Designing a minibinder against a Pinirhizobacter DUF3293 protein

The target is a DUF3293 domain-containing protein from Pinirhizobacter, and the sequence used may represent just one domain. Its binding site combines a helix, neighbouring strands and loops, and both ends of the chain.

Target sequence: MALVNAHDTAYRRTDYRVRLPRGGHASIRVDAPLPPELSAVIGEACWAIITGWNPGSVRQSPEVNRAAQRRLLGLLKAASPSVLWPSVGVGNQLWREASLFVVGIDAWRILAIAEACGQHAIVCGKGKARPALAWL

Starting binder, a helical protein of 93 residues: MSEEEEEEKVDLKLLKRAVERLKKSGNGGSDSVFILAQIYHILRRLRRRGNFSKELKEAMKEILEIVEDIDDSSPPEILSLAREVKALIKESM

Here is the predicted structure of the unmutated complex.
């Protein structure tokens, strides 16, 4: 619980900026309404923001994080999502963390992939429901 | 306390939070799909470790009551997860 409590506020303050295919970005924030651009793409499907970075919440070198992100990308592609777009989590003090926005993978599968990548939480939802933080 | 006991305590806390969120979201809502998936995921982890505390058994009974009340008109993902959660609990009891 100490790890969960220490990171919960950071997740809730993070701006998850999803890169749109025609340029620009759209922001996802825990407990805030989804922007219309993303609601349209999500429809009624399950979606998540997942990172491969810093497995186990332990800071890693850029090389390790790039490899972890490639592994995450491979696992997500294998699950045949309808959408898989780059995103970046932007926190306070210029904190930035690469992530992936995914739509159309079953919720239990998303959680299994996140756990396999050493992640302790994801941002997720279904349809128009507000983004939620799911701890693993 | 061993590492295994600490992990079980964390998992039980997460499970209880997920159950409270499930009760608040209402059965069958779109919020419920990730909550049920999380509950399933946590239960699988706890079951693999073996012994079930009284607290875990009580949580499992509460979960079972909730998932048995899920309306048959709910989205297929919710019905599927509810079935898997029910089966896991029944195997554990």
């Amino acid at each position: 619980m100490a790890l969960v409590n220490a990171h919960d506020t950071a997740y809730r303050r993070t701006d998850y900026r999803v890169r749109l295919p025609r340029g620009g970005h759209a922001s996802i924030r825990v407990d805030a309404p989804l922007p219309p651009e993303l609601s349209a793409v999500i429809g009624e499907a399950c979606w998540a923001i997942i990172t491969g970075w810093n497995p186990g919440s332990v800071r890693q070198s850029p090389e390790v994080n790039r490899a972890a992100q490639r592994r995450l990308l491979g696992l997500l592609k294998a699950a045949s999502p309808s959408v898989l777009w780059p995103s970046v989590g932007v926190g306070n003090q210029l904190w930035r963390e690469a992530s992936l926005f995914v739509v159309g993978i079953d919720a239990w599968r998303i959680l299994a992939i996140a756990e396999a990548c050493g992640q302790h939480a994801i941002v997720c939802g279904k349809g128009k429901a507000r983004p939620a933080l799911a701890w693993l | 306390m061993s590492e295994e006991e600490e992990e079980e305590k964390v998992d039980l806390k997460l499970l209880k939070r997920a159950v409270e969120r499930l009760k608040k979201s209402g059965n069958g809502g779109s919020d419920s799909v990730f909550i049920l998936a999380q509950i399933y995921h946590i239960l699988r982890r706890l079951r693999r470790r073996g012994n079930f505390s009284k607290e875990l058994k009580e949580a499992m009974k509460e979960i079972l009551e909730i998932v048995e009340d899920i309306d048959d008109s709910s989205p297929p993902e919710i019905l599927s997860l509810a079935r898997e959660v029910k089966a896991l609990i029944k195997e554990s009891m």

The structures are predictions, and every effect on binding is computed from them rather than measured. Each design is compared with the template, meaning the best binder so far. All mutations are in the binder, and target residues are identified as such.

Design 1, V10S+R17H+R45L+E77H, makes predicted affinity fall sharply. In the template, V10 and R17 lie by target M1, while R45 and E77 form salt bridges with target E115 and K126. Leucine cannot keep the first bridge, and histidine is no substitute for an acid in the second. That is a plausible cause, but the variant cannot be placed reliably, so its contacts are unknown.

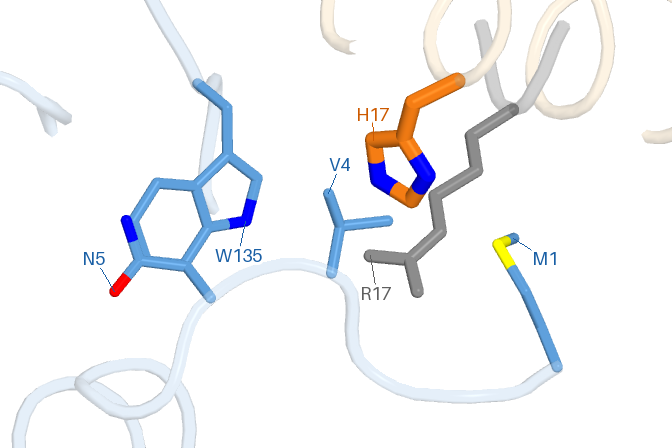
R17H near target M1, V4, N5 and W135, with the old side chain gray, the new one orange and target residues blue. In every panel, a dashed line is a polar contact in that particular model; some don't hold up in repeat predictions, and the text doesn't count them.

In design 2, L14V+E77A is predicted to be strongly deleterious. The shorter valine still reaches target W135 from helix 1, but alanine gives up the salt bridge to target K126, and R17 loses touch with target M1. The missing charge pair and looser helix 1 packing may both contribute.

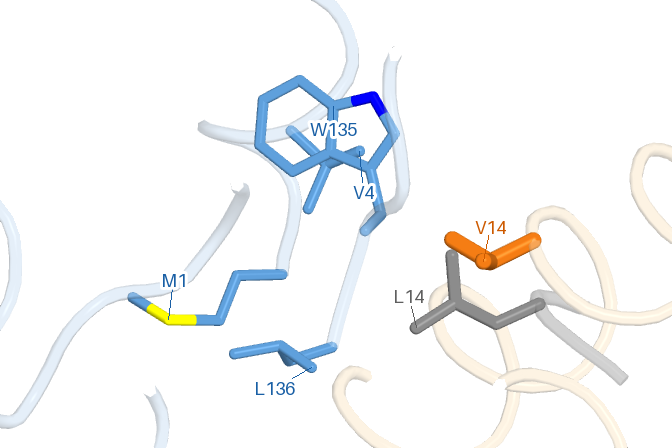
L14V with target M1, V4, W135 and L136.

Design 3 introduces R17N+R21Y+D31Y+F34L, and predicted affinity drops steeply. R21 and D31 only graze the target, whereas F34, on helix 2, nestles among target C46, A107, I110, C124 and G125. Leucine may fill this largely nonpolar pocket less well than a flat ring, although without a dependable model of the complex the mutations cannot be separated.

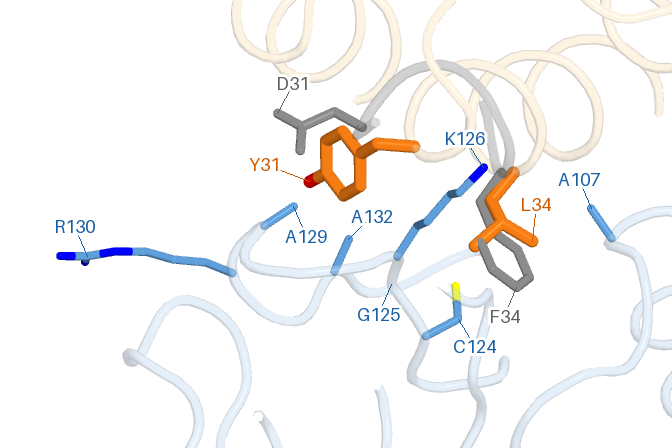
F34L and D31Y among target A107, C124, G125, K126 and A129.

Design 4, K13E+K54E, is predicted to be neutral, and the template stays. Glutamate at 13 rests against target M1 as lysine did, and position 54, on helix 3, makes no lasting contact either way. Charge seems to matter little at these positions.

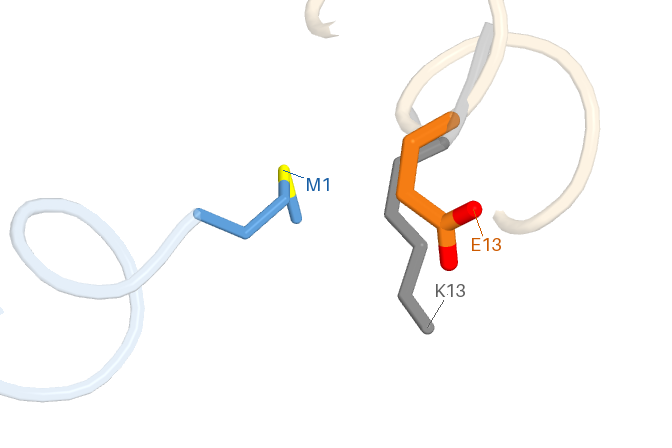
K13E beside target M1.

With F34H+Q38Y in design 5, predicted affinity falls a long way. Histidine brings polar nitrogens to the F34 pocket, and a bulky tyrosine replaces the glutamine that hydrogen-bonds to the backbone of target W135. Either could unsettle helix 2, and no trustworthy binding mode emerges.

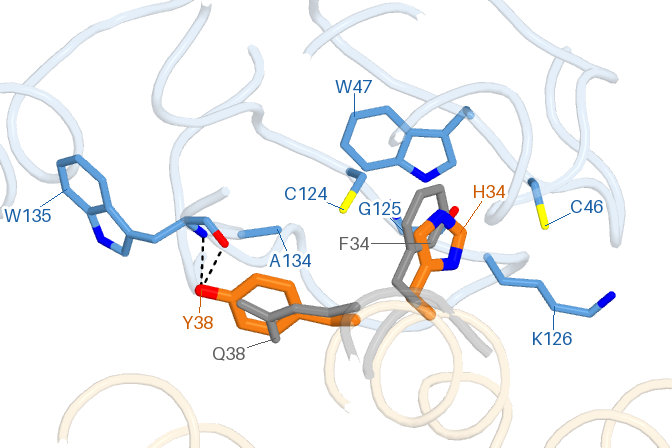
F34H and Q38Y with target C46, C124, G125, A134 and W135.

F34L+L81I, design 6, is predicted to be highly deleterious. Both mutations preserve hydrophobicity but alter shape, one in the pocket and one where helix 4 leans on target W108. The binder's position becomes uncertain, suggesting that nonpolar character alone is insufficient at one or both sites.

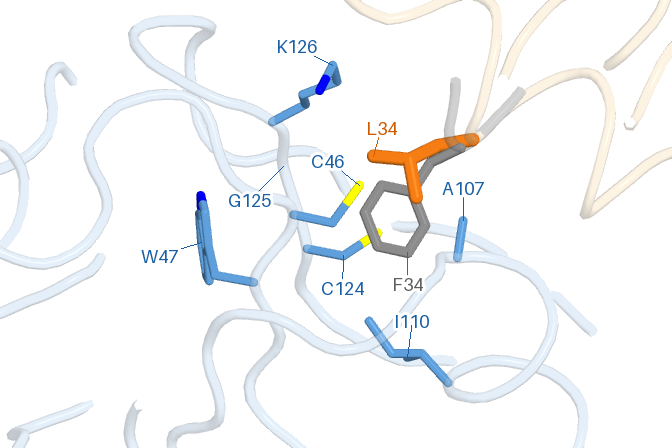
F34L with target C46, A107, I110, C124 and G125.

Predicted affinity falls heavily for design 7, Q38I+R45E. Isoleucine has no side-chain group to bond to the backbone of target W135, and glutamate would confront target E115 with a like charge. No reliable complex is obtained, so these remain chemical inferences.

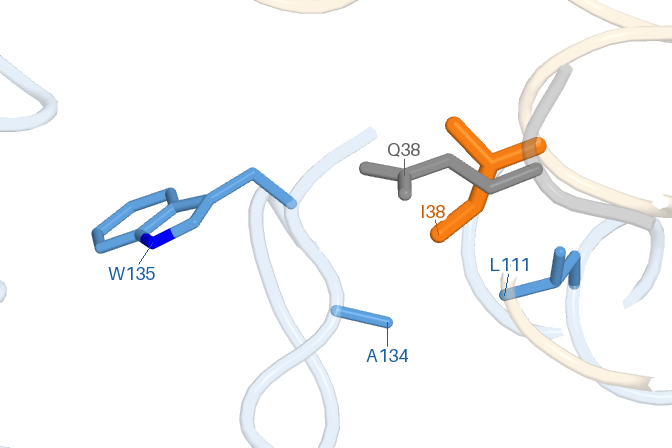
Q38I near target L111, A134 and W135, with the variant overlaid on the earlier design's pose.

Design 8 carries K13E+S30N+I70V+K86I, and predicted affinity rises. Asparagine at 30 keeps serine's contact with target K126, and its longer amide side chain adds a hydrogen bond to target E44. E13 stays against target M1, positions 70 and 86 remain outside the interface, and L81 slips back from target W108. The new bond is an appealing explanation, but S30N is not tested alone. All four mutations enter the template.

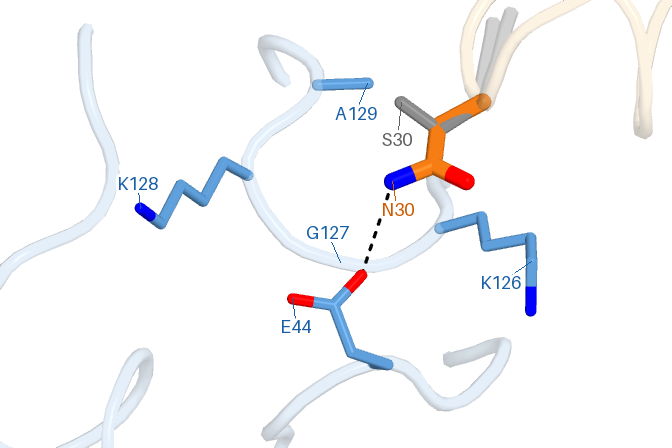
S30N with target E44, K126 and A129.

For design 9, R17S+F34K+Q38N+L81I, the prediction is a large loss of affinity. R17 now hydrogen-bonds to target N5, which serine is probably too short to reach, and asparagine similarly shortens the link from 38 to target W135. Lysine would also bring a charge into the nonpolar pocket. The model offers no firm placement to distinguish these effects.

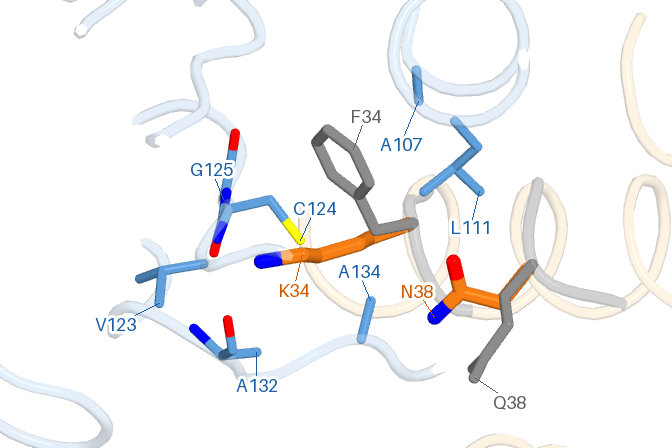
F34K and Q38N near target A107, L111, C124 and A134, with the variant superposed on the earlier design's pose.

Design 10, F34K+R45E, is predicted to be severely deleterious. Template R45 both pairs with target E115 and hydrogen-bonds to the backbone of target L136. Reversing its charge while putting lysine in the pocket probably spoils two separate footholds of helix 2, and the docking is unresolved.

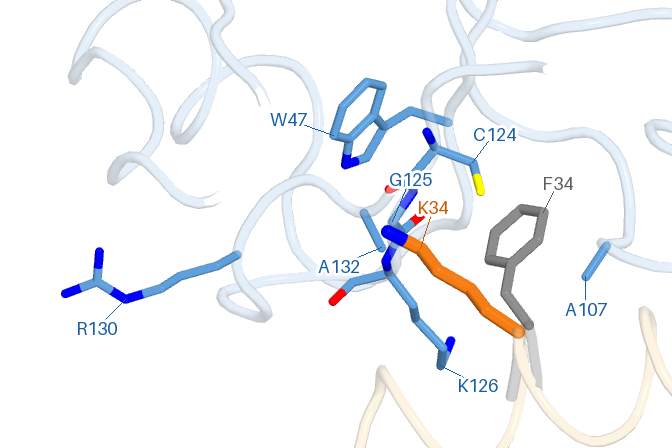
F34K near target W47, A107, C124 and G125, with the variant set onto the earlier design's pose.

L14D+F34Y+E77L+L81F in design 11 sends predicted affinity far down. A charge replaces the leucine lying on target W135, and a hydrocarbon replaces the acid paired with target K126. Position 34 gains a hydroxyl, and 81 gains bulk beside target W108. With no credible arrangement of the partners, the tyrosine's own effect cannot be judged.

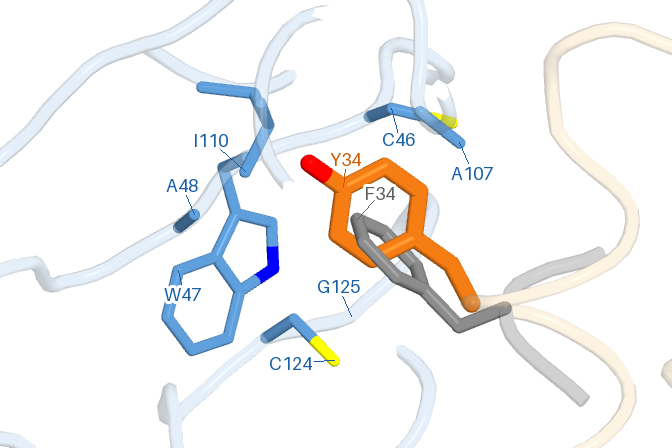
F34Y with target C46, W47, A107, I110 and C124.

Design 12, N27P+P75D, is predicted to be beneficial. Both positions are in loops, and neither previously held the target. Aspartate at 75 now forms a salt bridge with target K126, and F34 gains contact with target L111, although N30 loses its bond to target E44. The new charge pair is the likeliest source of the gain, but proline could help by stiffening its loop. Both mutations are carried forward.

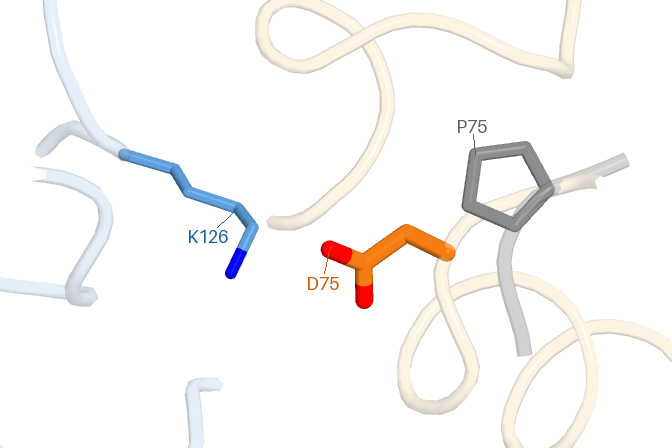
P75D beside target K126.

Predicted affinity falls in design 13, N30S+F34Y. Tyrosine keeps the ring's pocket contacts and adds a hydrogen bond to the backbone of target W47, while R45 picks up one to target L136. Serine, however, merely brushes target K126 and A129. Weaker packing at 30 or the cost of burying a hydroxyl may outweigh the added bonds.

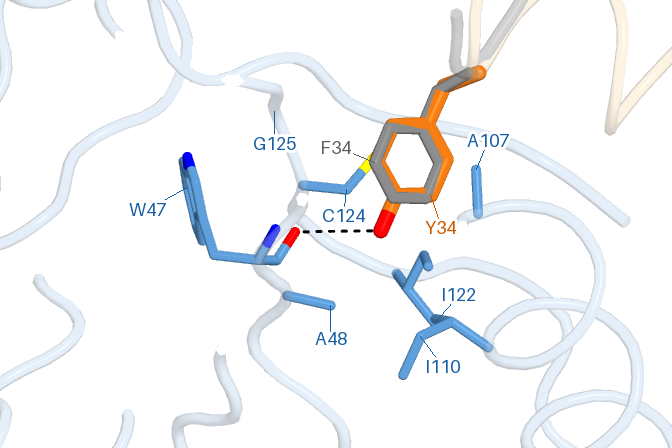
F34Y with target W47, A107, I110, C124 and G125.

Design 14 makes D31V+Y40Q, with a large fall in predicted affinity. D31 lightly touches target A129 and R130, and Y40 lies against target W108 in this template; neither replacement holds a contact. H41 also leaves target W108, while V33 gains target A107. Lost aromatic packing may contribute, as may removing an acid near an arginine, but these modest changes do not fully explain the drop.

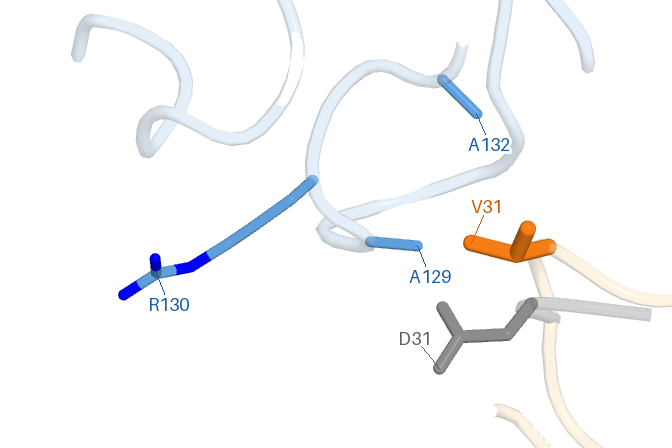
D31V near target A129, R130 and A132.

V33T+A37V, design 15, is predicted to be strongly deleterious. Threonine still meets target K126, and valine adds target L111 to alanine's contacts with target A107 and W108. L81 settles onto target W108, but H41 leaves it, and R45 trades its salt bridge with target E115 for a bond to the target L136 backbone. The bulkier residue at 37 may be nudging helix 2 out of its preferred seat.

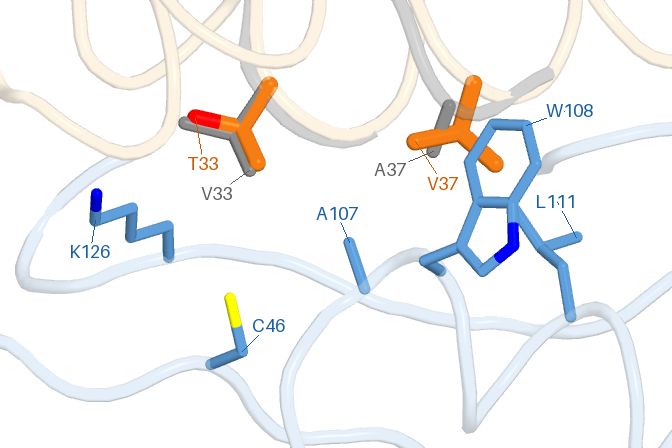
A37V and V33T with target C46, A107, W108, L111 and K126.

In design 16, F34N+A37E, predicted affinity plunges. A small amide replaces the pocket ring, and a longer, charged side chain replaces the methyl facing target A107 and W108. Both seem ill suited to this nonpolar surface, and the binder finds no convincing position.

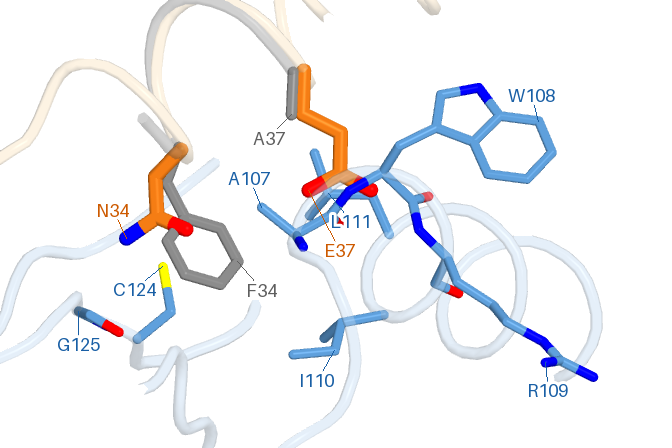
F34N and A37E near target A107, W108, I110 and C124, with the variant overlaid on the earlier design's pose.

With D31E+V85I in design 17, predicted affinity rises. Each mutation adds a carbon while preserving the chemistry. E31 only skims target A129, and position 85, on helix 4, stays clear of the target. F34 actually loses target L111, and Y40 and H41 lose target W108, so the contacts do not explain the gain. Better helix formation or internal packing is possible. This becomes the template.

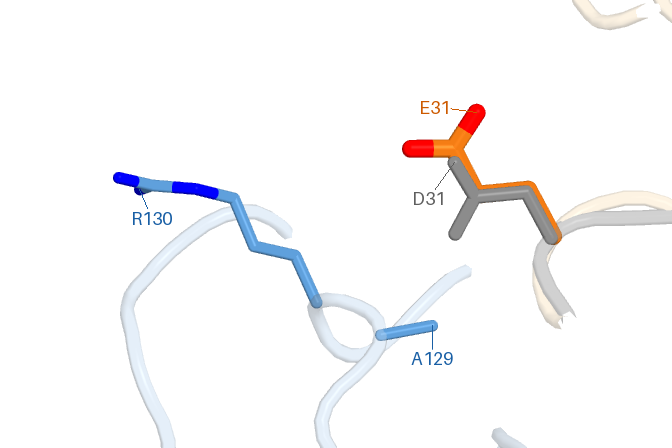
D31E near target A129 and R130.

Design 18, N30D+F34I+L56V+D75E, is predicted to be deleterious. Isoleucine retains only target C124 and G125 in the pocket, and D30 has just a glancing contact with target K126 and A129. E75 keeps the salt bridge to target K126 but comes close to the like charge of target E44, while position 56 remains away from the interface. Q38 gains contact with target A134 and R48 pairs with target E115, apparently too little to offset the poorer packing and possible repulsion.

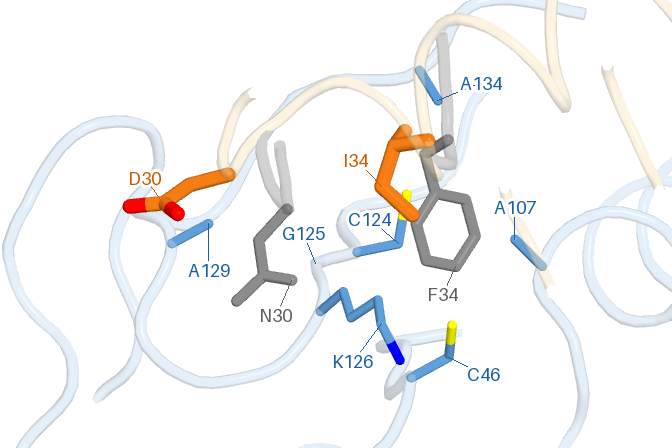
F34I and N30D with target C46, A107, C124, G125, K126 and A129.

For design 19, V10A+E13I+E77S+L81A, predicted affinity falls. A10 lets go of target M1, and I13 hardly reaches it. In this template E77 lies against target D106 and hydrogen-bonds to the backbone of target A107; serine removes the like-charge encounter but also that bond, and only grazes target K126. A81 contacts target W108 and H41 gains target A112, yet the losses at the edges seem to count for more.

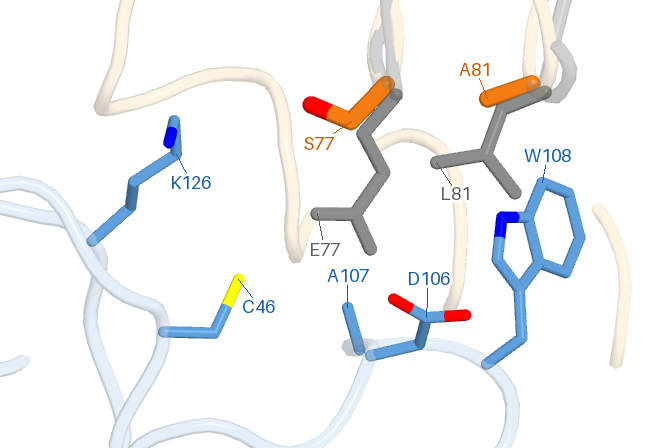
E77S and L81A with target C46, D106, A107, W108 and K126.

The best binder overall is design 17, which differs from the start by K13E+N27P+S30N+D31E+I70V+P75D+V85I+K86I. Its predicted affinity is far higher than the starting binder's, and its interface is modelled with confidence.

Final sequence: MSEEEEEEKVDLELLKRAVERLKKSGPGGNESVFILAQIYHILRRLRRRGNFSKELKEAMKEILEIVEDVDDSSDPEILSLAREIIALIKESM

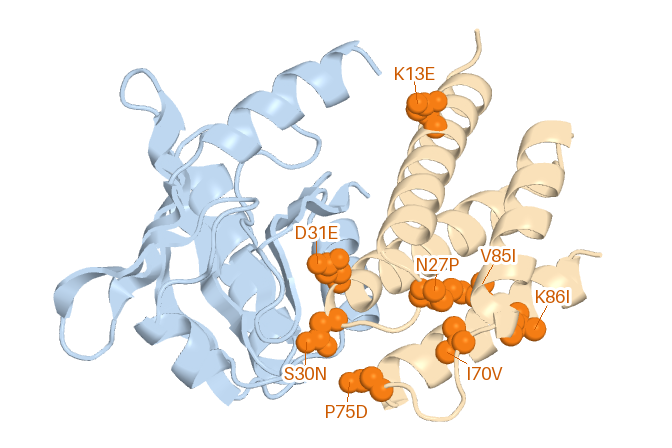
The final complex, with the target pale blue, the binder pale orange and side chains that differ from the start shown as orange spheres.

The predictions favor a binder whose helix 2 carries the centre of the interface. That means phenylalanine at 34 in the pocket of target C46, A107, I110, C124 and G125, and a small alanine at 37 against target A107 and W108. Further along, Q38 bonds to the backbone of target W135, while H41 and a positive R45 engage target E115.

Around this core, they favor N30 and V33 against target K126, a short acid at 75 to pair with it, and glutamate at 77 to reach the target A107 backbone. Helix 1 supplies hydrophobic V10 and L14 for target M1 and W135, and a long hydrogen-bond donor, R17, for target N5. Position 13 accepts either charge.

The changes to avoid, on these predictions, are replacing F34, enlarging A37, stripping the polar groups from Q38 or E77, swapping out D31 and Y40 together as in design 14, and placing an acid at 45 opposite target E115. Because the mutations came in groups, these preferences are inferences from combinations, and they show that an extra contact need not raise predicted affinity.